The target is a response regulator transcription factor from Microbacterium, possibly a single domain of it: MGASSPMIAVVIDDDAAERSSVIEVLARAGLAVHSVSPATAVESVRRYSPVVTVLSIDIPDIPDTDGFEIARRIRAESATYLVVLSTRSAQSDVILGYQSGADCYMTKPLRPLELRARVEAMLRRARRS

The starting binder is a nanobody, numbered sequentially rather than by an antibody scheme: QVQLQESGGGLVQPGGSLRLSCAASGRTSSIFAMSWFRQAPGKEREFVATASWDGGETFYADSVQGRFTVSRDNAKNTVYLQMNSLKPEDTAVYYCAIRGFNPRGIPSRYWGQGTQVTVSS

Predicted complex (target, then binder):
């Protein structure tokens, strides 16, 4: 009688248009998507145990918190596949993203087909298990 | 369950080379990320390198860029860290870390037990 529970994705992205594009990619891949604020990001990742988390680190006007810190906090509590989105394309920023726990660093503007390909590869691994 | 076996550490003189291995066994089809970390005495564990499982992309800490190379052998489920031009500051216990999915599809993290690398004259 029961259906299998869908795998979960969490999205943290304050840009409404970009967030909608990310949600669409993830939903089309069959994930149950939870879009959350930067303030609740770490708690939400802990609660939902997502297979994929997409975090935009371009967080406007949040004092005492930057996007790389949020990534570090997520990684400290979760093994989620972490995709970081950023306008920052300098090699030092990319390296910092991976050092902060990212599995994938994608510079903006979002490339939906690239995100889809990476997410679907990860889902094949999760489902194969 | 994923089990990890690290090997390849040892004592080497400055300028020398070592190749570390991290062999994964068990539910290896679920692995999506593998990284190398190191911890020197009295210091916090630090990132060294990562390899994406899906595309062969690799990224390195600034301190090892150009000297260390990550590669993998998918048939053996093994990741390698080739360390060239070793310096005394590379002395540390090196750990591989794997992330994969448990049977319920939840991401899980596994650490190796570490292998010692010592660079001294």
């Amino acid at each position: 009688m029961g259906a299998s529970s869908p795998m979960i994705a969490v999205v943290i992205d304050d840009d409404a248009a970009e967030r909608s594009s990310v949600i669409e990619v993830l939903a089309r891949a069959g994930l149950a998507v939870h879009s959350v604020s930067p303030a609740t990001a770490v708690e939400s990742v802990r609660r939902y145990s997502p297979v994929v988390t997409v975090l935009s680190i371009d967080i406007p006007d949040i004092p005492d918190t930057d996007g790389f810190e949020i990534a570090r906090r997520i990684r400290a509590e979760s093994a989620t596949y972490l995709v970081v989105l950023s306008t920052r394309s300098a090699q030092s920023d990319v390296i910092l993203g991976y050092q902060s726990g990212a599995d994938c660093y994608m510079t903006k503007p979002l490339r939906p087909l690239e995100l889809r390909a990476r997410v679907e590869a990860m889902l094949r691994r999760a489902r194969r298990s | 369950q994923v089990q990890l076996q690290e090997s390849g550490g040892g004592l080497v003189q400055p300028g020398g080379s070592l190749r570390l291995s991290c062999a994964a066994s068990g539910r290896t089809s679920s692995i999506f990320a593998m990284s190398w970390f190191r911890q020197a005495p009295g210091k916090e564990r630090e990132f060294v390198a990562t390899a994406s499982w899906d595309g062969g992309e690799t990224f390195y800490a600034d301190s090892v860029q150009g000297r260390f190379t990550v590669s993998r052998d998918n048939a053996k489920n093994t990741v390698y860290l080739q360390m060239n031009s070793l310096k005394p500051e590379d002395t540390a216990v090196y750990y591989c870390a794997i992330r994969g999915f448990n049977p319920r599809g939840i991401p899980s993290r596994y650490w190796g037990q570490g292998t010692q690398v010592t660079v001294s004259s």

The site on the target combines a helix bearing Q91, V94, I95, Y98 and Q99, a second helix running through R118, M122, R125 and A126, and neighboring residues including V51, R75, A79, T80, Y81 and D103. It mixes nonpolar surface with charge, much of it positive. All structures and effects on binding described here come from evaluating computer-built complexes, not from measurement.

## Design 1: F32W/R99A/I106R

In the starting binder, F32 of CDR1 rests on target Y81. In CDR3, I106 grazes target S49, while R99 contacts target A79 and T80 and forms a salt bridge with D103, close to the like-charged R75.

Together the swaps are predicted to boost binding greatly, and become the running best. W32 reaches target M122 as well as Y81, A99 only brushes D103, and R106 finds no steady partner. The backbone of framework residues R45 and F47 gains hydrogen bonds to target Q99. A broader ring and relief of charge repulsion could both help, but their shares cannot be separated.

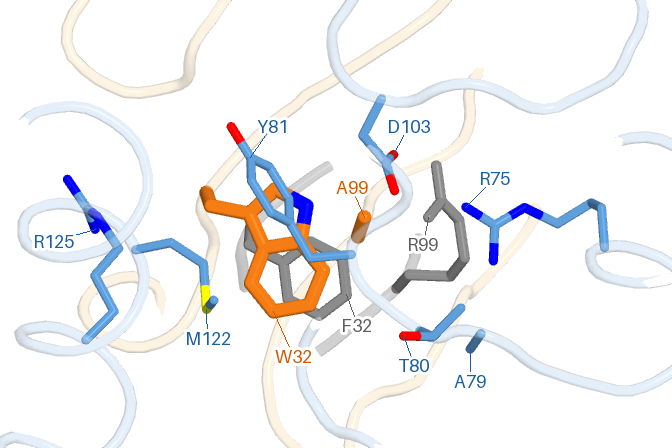
F32W and R99A near target R75, Y81, D103 and M122, with old side chains gray, new ones orange and target residues blue. These views use one predicted model apiece and draw its polar contacts as dashes; the text counts only contacts that most of the models share.

## Design 2: S29R/W32L

Both swaps fall in CDR1, where the backbone of S29 hydrogen-bonds to target R125 and W32 lies against Y81 and M122.

The pair is predicted to diminish binding. L32 touches target Y81, M122 and R125, and R29 lies along A126, R127 and R128. Leucine may cover this patch less well than a flat ring, and another positive charge may be unwelcome among arginines.

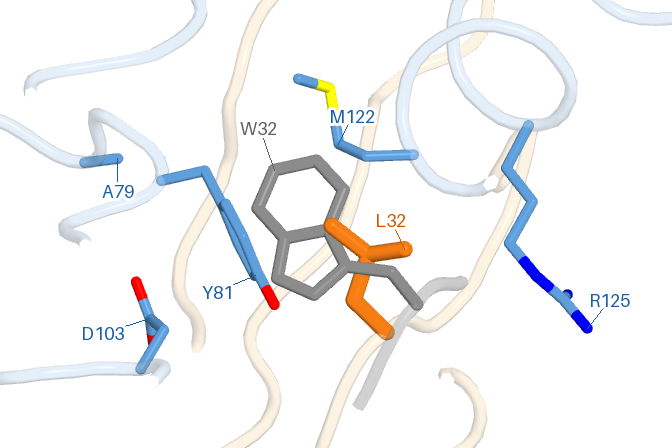
W32L beside target Y81, M122 and R125.

## Design 3: T50I/F101W

T50 in CDR2 touches target Y98. F101 in CDR3 sits among target V51, M122, R125 and A126.

A boost in binding is predicted, and both swaps join the running best, although binder E57 loses a salt bridge to target R118. I50 stays on Y98, offering it a wholly nonpolar side chain. W101 keeps the old contacts, adds target M7 and L123, and hydrogen-bonds to the backbone of M122. Tryptophan plausibly fills this hydrophobic pocket better while anchoring its ring NH, though I50 may also contribute.

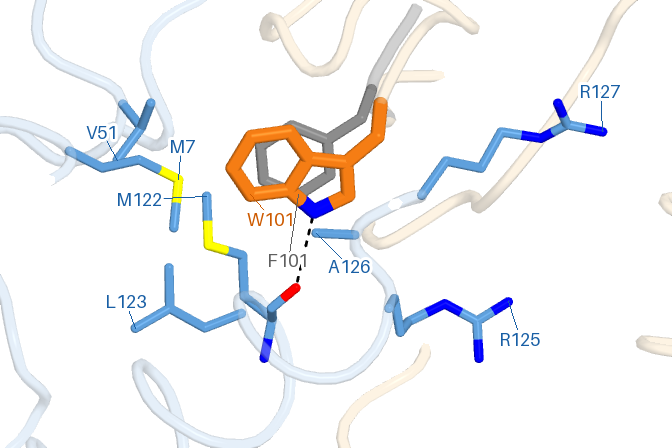
F101W among target M7, V51, M122, L123, R125 and A126.

## Design 4: S30E/F59M/P107I

S30 in CDR1 grazes target R125. F59 in CDR2 spans target Q91, V94, I95 and Y98, and P107 in CDR3 rests on V51, A79 and T80.

Predicted binding diminishes. E30 touches target S129 and I107 keeps proline's partners, but M59 retains only Y98. Lost coverage of that helix, or a CDR3 loosened without proline, may outweigh the new hydrogen bonds from binder R109 to the backbone of target A79 and T80.

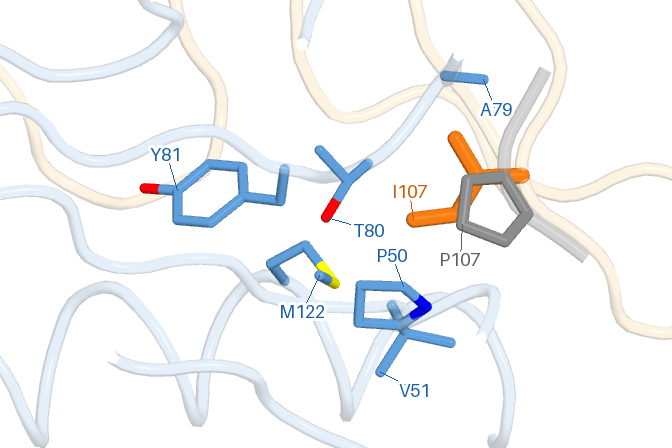
P107I against target V51, A79 and T80.

## Design 5: I50T/P107A

I50, on target Y98, reverts to threonine, and alanine replaces the proline lying on target V51, A79 and T80.

This design is predicted to diminish binding sharply, and no reliable bound arrangement emerges. Since design 1 docked with T50, suspicion falls more on A107, which offers less surface and less backbone restraint than proline.

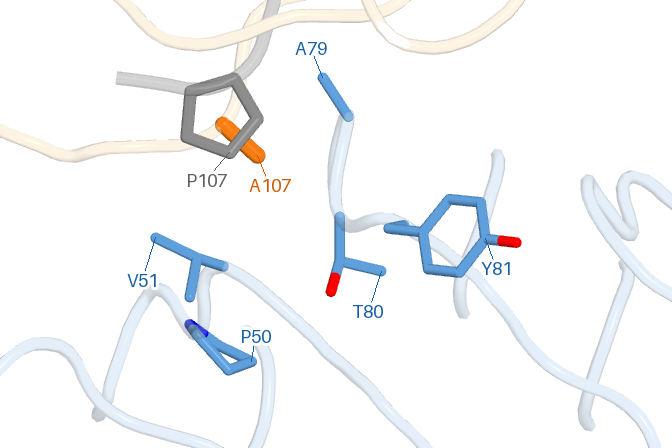
P107A with target P50, V51, A79, T80 and Y81.

## Design 6: F59L/R109L

F59 covers the target helix from Q91 to Y98. R109 in CDR3 lies against target R75, despite their shared charge, and forms a salt bridge with D103.

The swaps are predicted to diminish binding greatly, leaving the nanobody's placement uncertain. Leucine can supply neither the aromatic face at 59 nor the charge at 109, and either loss could be responsible.

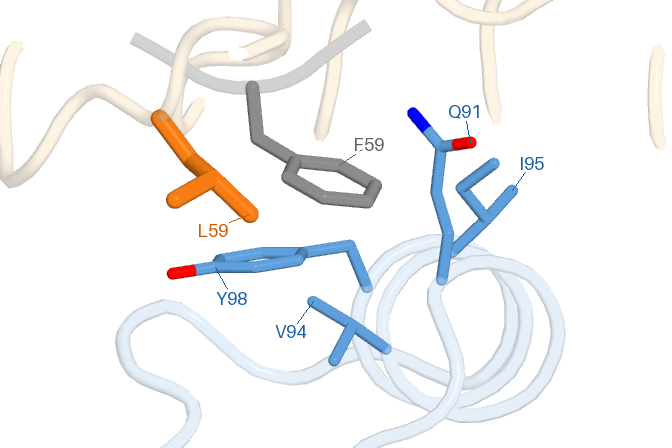
F59L beside target Q91, V94, I95 and Y98.

## Design 7: S30V/G56N

These residues lie at the rim, S30 just reaching target R125 and G56, in CDR2, just reaching R118.

Binding is predicted to diminish steeply, with no dependable model of the complex. Such faint contacts do not explain the result. Both swaps may narrow the backbone shapes available to their loops.

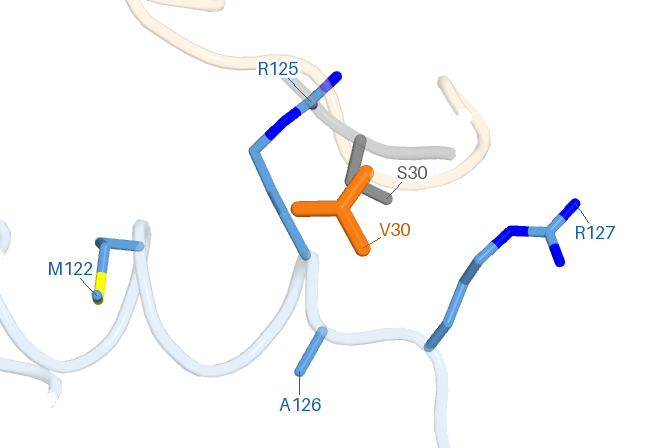
S30V, laid onto the running best's pose, near target R125, A126 and R127.

## Design 8: D54R/W101F

D54 in CDR2 lightly touches target Y81, R118 and A121. W101 occupies the pocket between target M7, V51 and the M122 helix.

The prediction is for greatly diminished binding, with the nanobody docked differently. F101 moves to target R75 and A76, while R54 pairs with D103 near R75. Because F101 sat in the pocket in design 1, the charge reversal beside target R118 is the likelier cause of the shift.

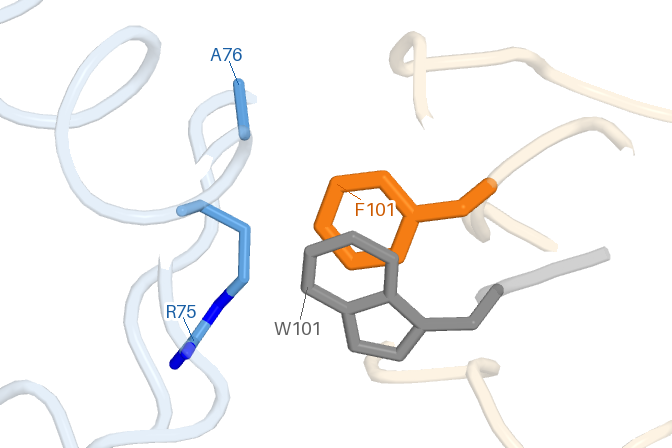
W101F with target R75 and A76, the two binders superimposed.

## Design 9: I31F/P107F

The backbone of I31 in CDR1 hydrogen-bonds to target R125, and P107 fits against V51, A79 and T80.

Here the swaps are predicted to diminish binding severely. The nanobody shifts, leaving F31 without a lasting contact and F107 on target Q99. One or both rings may be too bulky for the original fit.

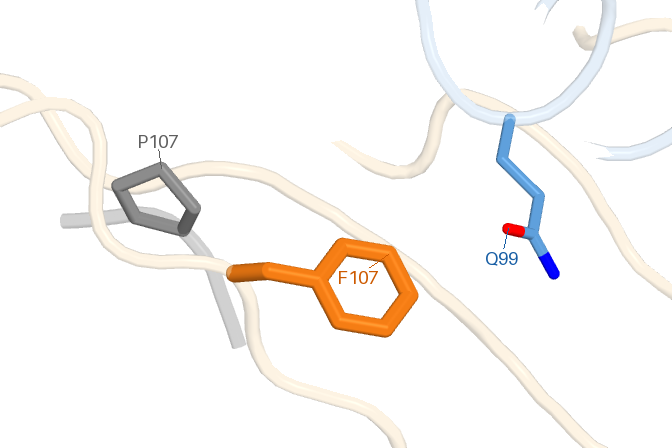
P107F with target Q99, the two binders superimposed.

## Design 10: P107V/R109Q

Both swaps are in CDR3, where P107 contacts target V51, A79 and T80, and R109 contacts R75 and pairs with D103.

Greatly diminished binding is predicted, and the complex cannot be modelled with confidence. Valine is near proline in size but lacks its ring, and glutamine is polar but uncharged, so loop shape, the salt bridge or both may be at stake.

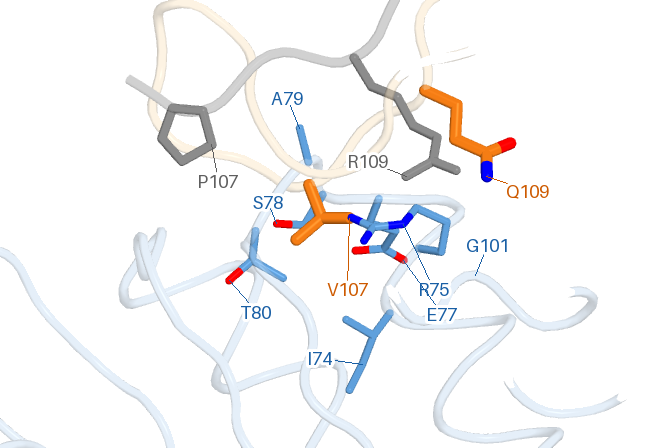
P107V and R109Q, laid onto the running best's pose, near target R75, A79 and T80.

## Design 11: S29G/P103A

In the running best, S29 only skims target R127, and binder P103 in CDR3 has no consistent partner.

Predicted binding is essentially unchanged, and the swaps are not kept. Neither new residue holds a contact, suggesting that these positions tolerate small side chains.

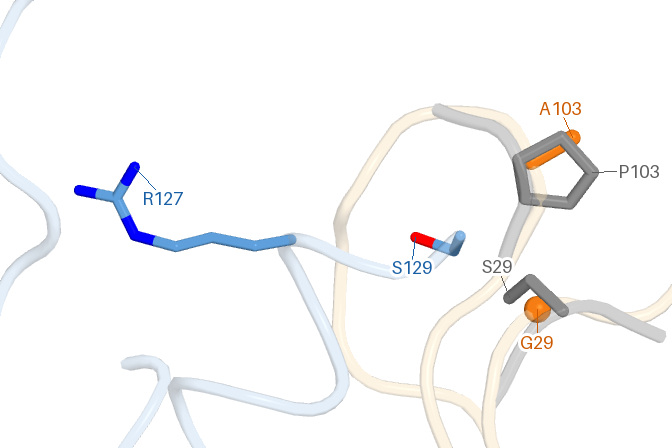
S29G and P103A, with target R127 and S129.

## Design 12: S30G/A33V/R109S

In CDR1, S30 brushes target R125 and A33 brushes target D103, the salt-bridge partner of binder R109.

The combination is predicted to diminish binding strongly and yields no trustworthy placement. Serine cannot replace the salt bridge, and valine may crowd target D103. Every design lacking R109 has fared this way, though each carries other swaps too.

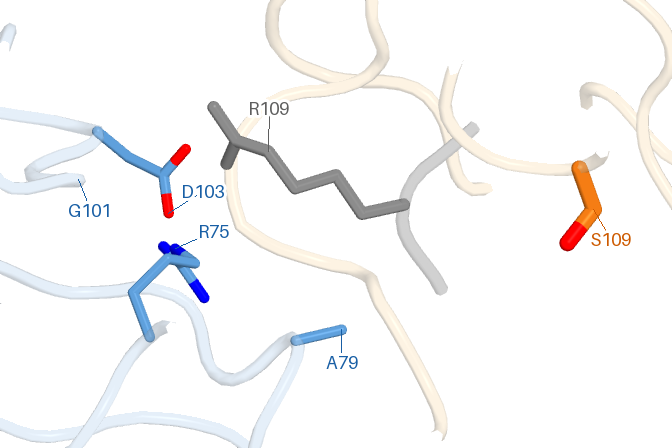
R109S, laid onto the running best's pose, near target R75 and D103.

## Design 13: S30G/P103S

S30 again makes only glancing contact with target R125, and binder P103 makes none that persists.

These swaps are predicted to boost binding and enter the running best. G30 still only skims R125 and S103 has no steady partner, but the backbone of binder D54 gains a hydrogen bond to target R118. Local contacts do not explain the gain; more flexible loops may settle better. The result also points to A33V or R109S, rather than S30G, as the trouble in design 12.

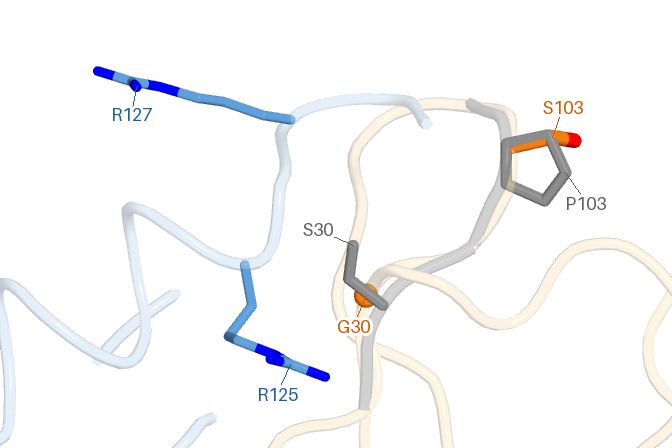
S30G and P103S, with target R125 and R127.

## Design 14: W32Y/W101F

In the new running best, W32 lies on target Y81 and M122 and hydrogen-bonds to D103. W101 fills its pocket and hydrogen-bonds to the backbone of M122.

The smaller rings are predicted to diminish binding. Y32 keeps the same neighbors without the hydrogen bond, and F101 touches only target V51, M122 and A126. Binder D54 loses contacts with target Y81 and R118, while E57 regains its bridge to R118. Tryptophan's breadth and NH probably matter at one or both positions.

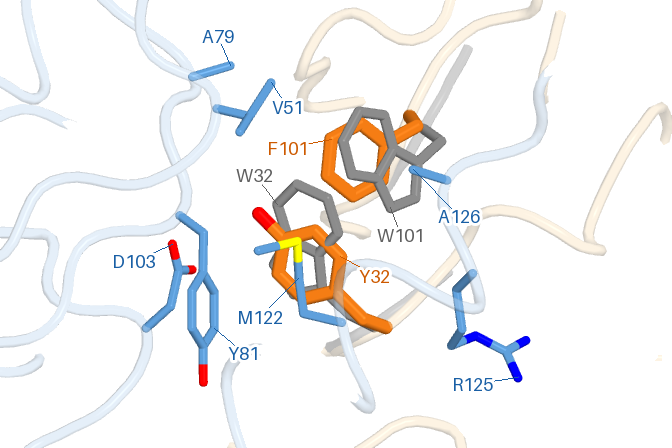
W101F and W32Y among target V51, Y81, D103, M122 and A126.

## Design 15: F59Y/W101I

F59 lies across target Q91, V94, I95 and Y98, and W101 reaches through its pocket to M7 and L123.

This pair is predicted to diminish binding greatly. Y59 keeps only target V94 and Y98, and I101 only V51 and A126. Binder D54 loses its salt bridge to target R118, though E57 forms one. An underfilled pocket is a likely cause, and tyrosine's hydroxyl may also fit poorly against the helix.

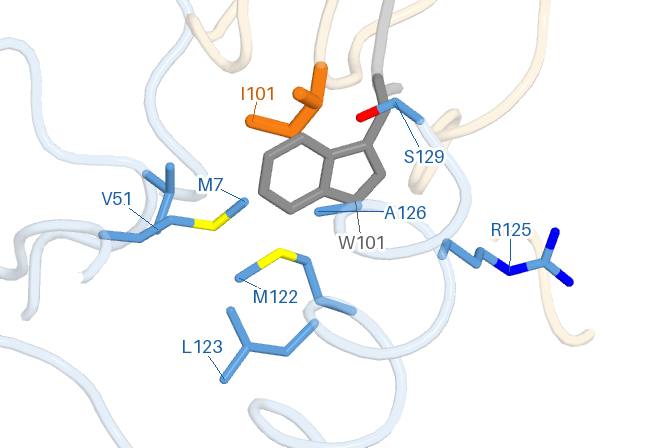
W101I among target M7, V51, M122, L123 and A126.

## What the target favors

The best overall is design 13, which carries S30G/F32W/T50I/R99A/F101W/P103S/I106R and is predicted to bind far better than the start, with a confidently modelled interface: QVQLQESGGGLVQPGGSLRLSCAASGRTSGIWAMSWFRQAPGKEREFVAIASWDGGETFYADSVQGRFTVSRDNAKNTVYLQMNSLKPEDTAVYYCAIAGWNSRGRPSRYWGQGTQVTVSS

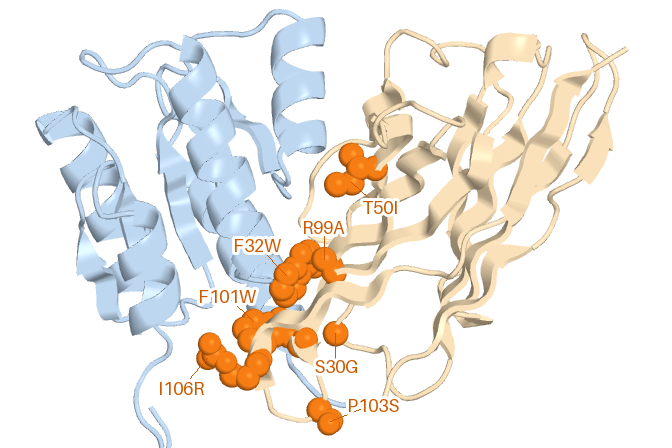
The final complex, with the target pale blue, the binder pale orange and side chains that differ from the start as orange spheres.

The predictions favor large aromatic side chains on the target's nonpolar patches, though no swap was tested alone. Binder W101 fills the pocket lined by target M7, V51, M122 and L123, and W32 covers Y81 and M122, each adding a hydrogen bond. Binder F59, with F47 and I50, covers the helix around target Y98, and compact, rigid P107 suits V51, A79 and T80.

Around this core, the models favor an acidic binder residue at 54 facing target R118 and an arginine at 109 facing target D103. Small residues at binder positions 30, 99 and 103 accompany the predicted gains. The swaps to avoid, on this computed evidence, are those that shrink the tryptophans, replace F59, P107 or R109, enlarge residues 30, 31, 33 or 56, or put arginine at 29 or 54 beside the target's own positive charges.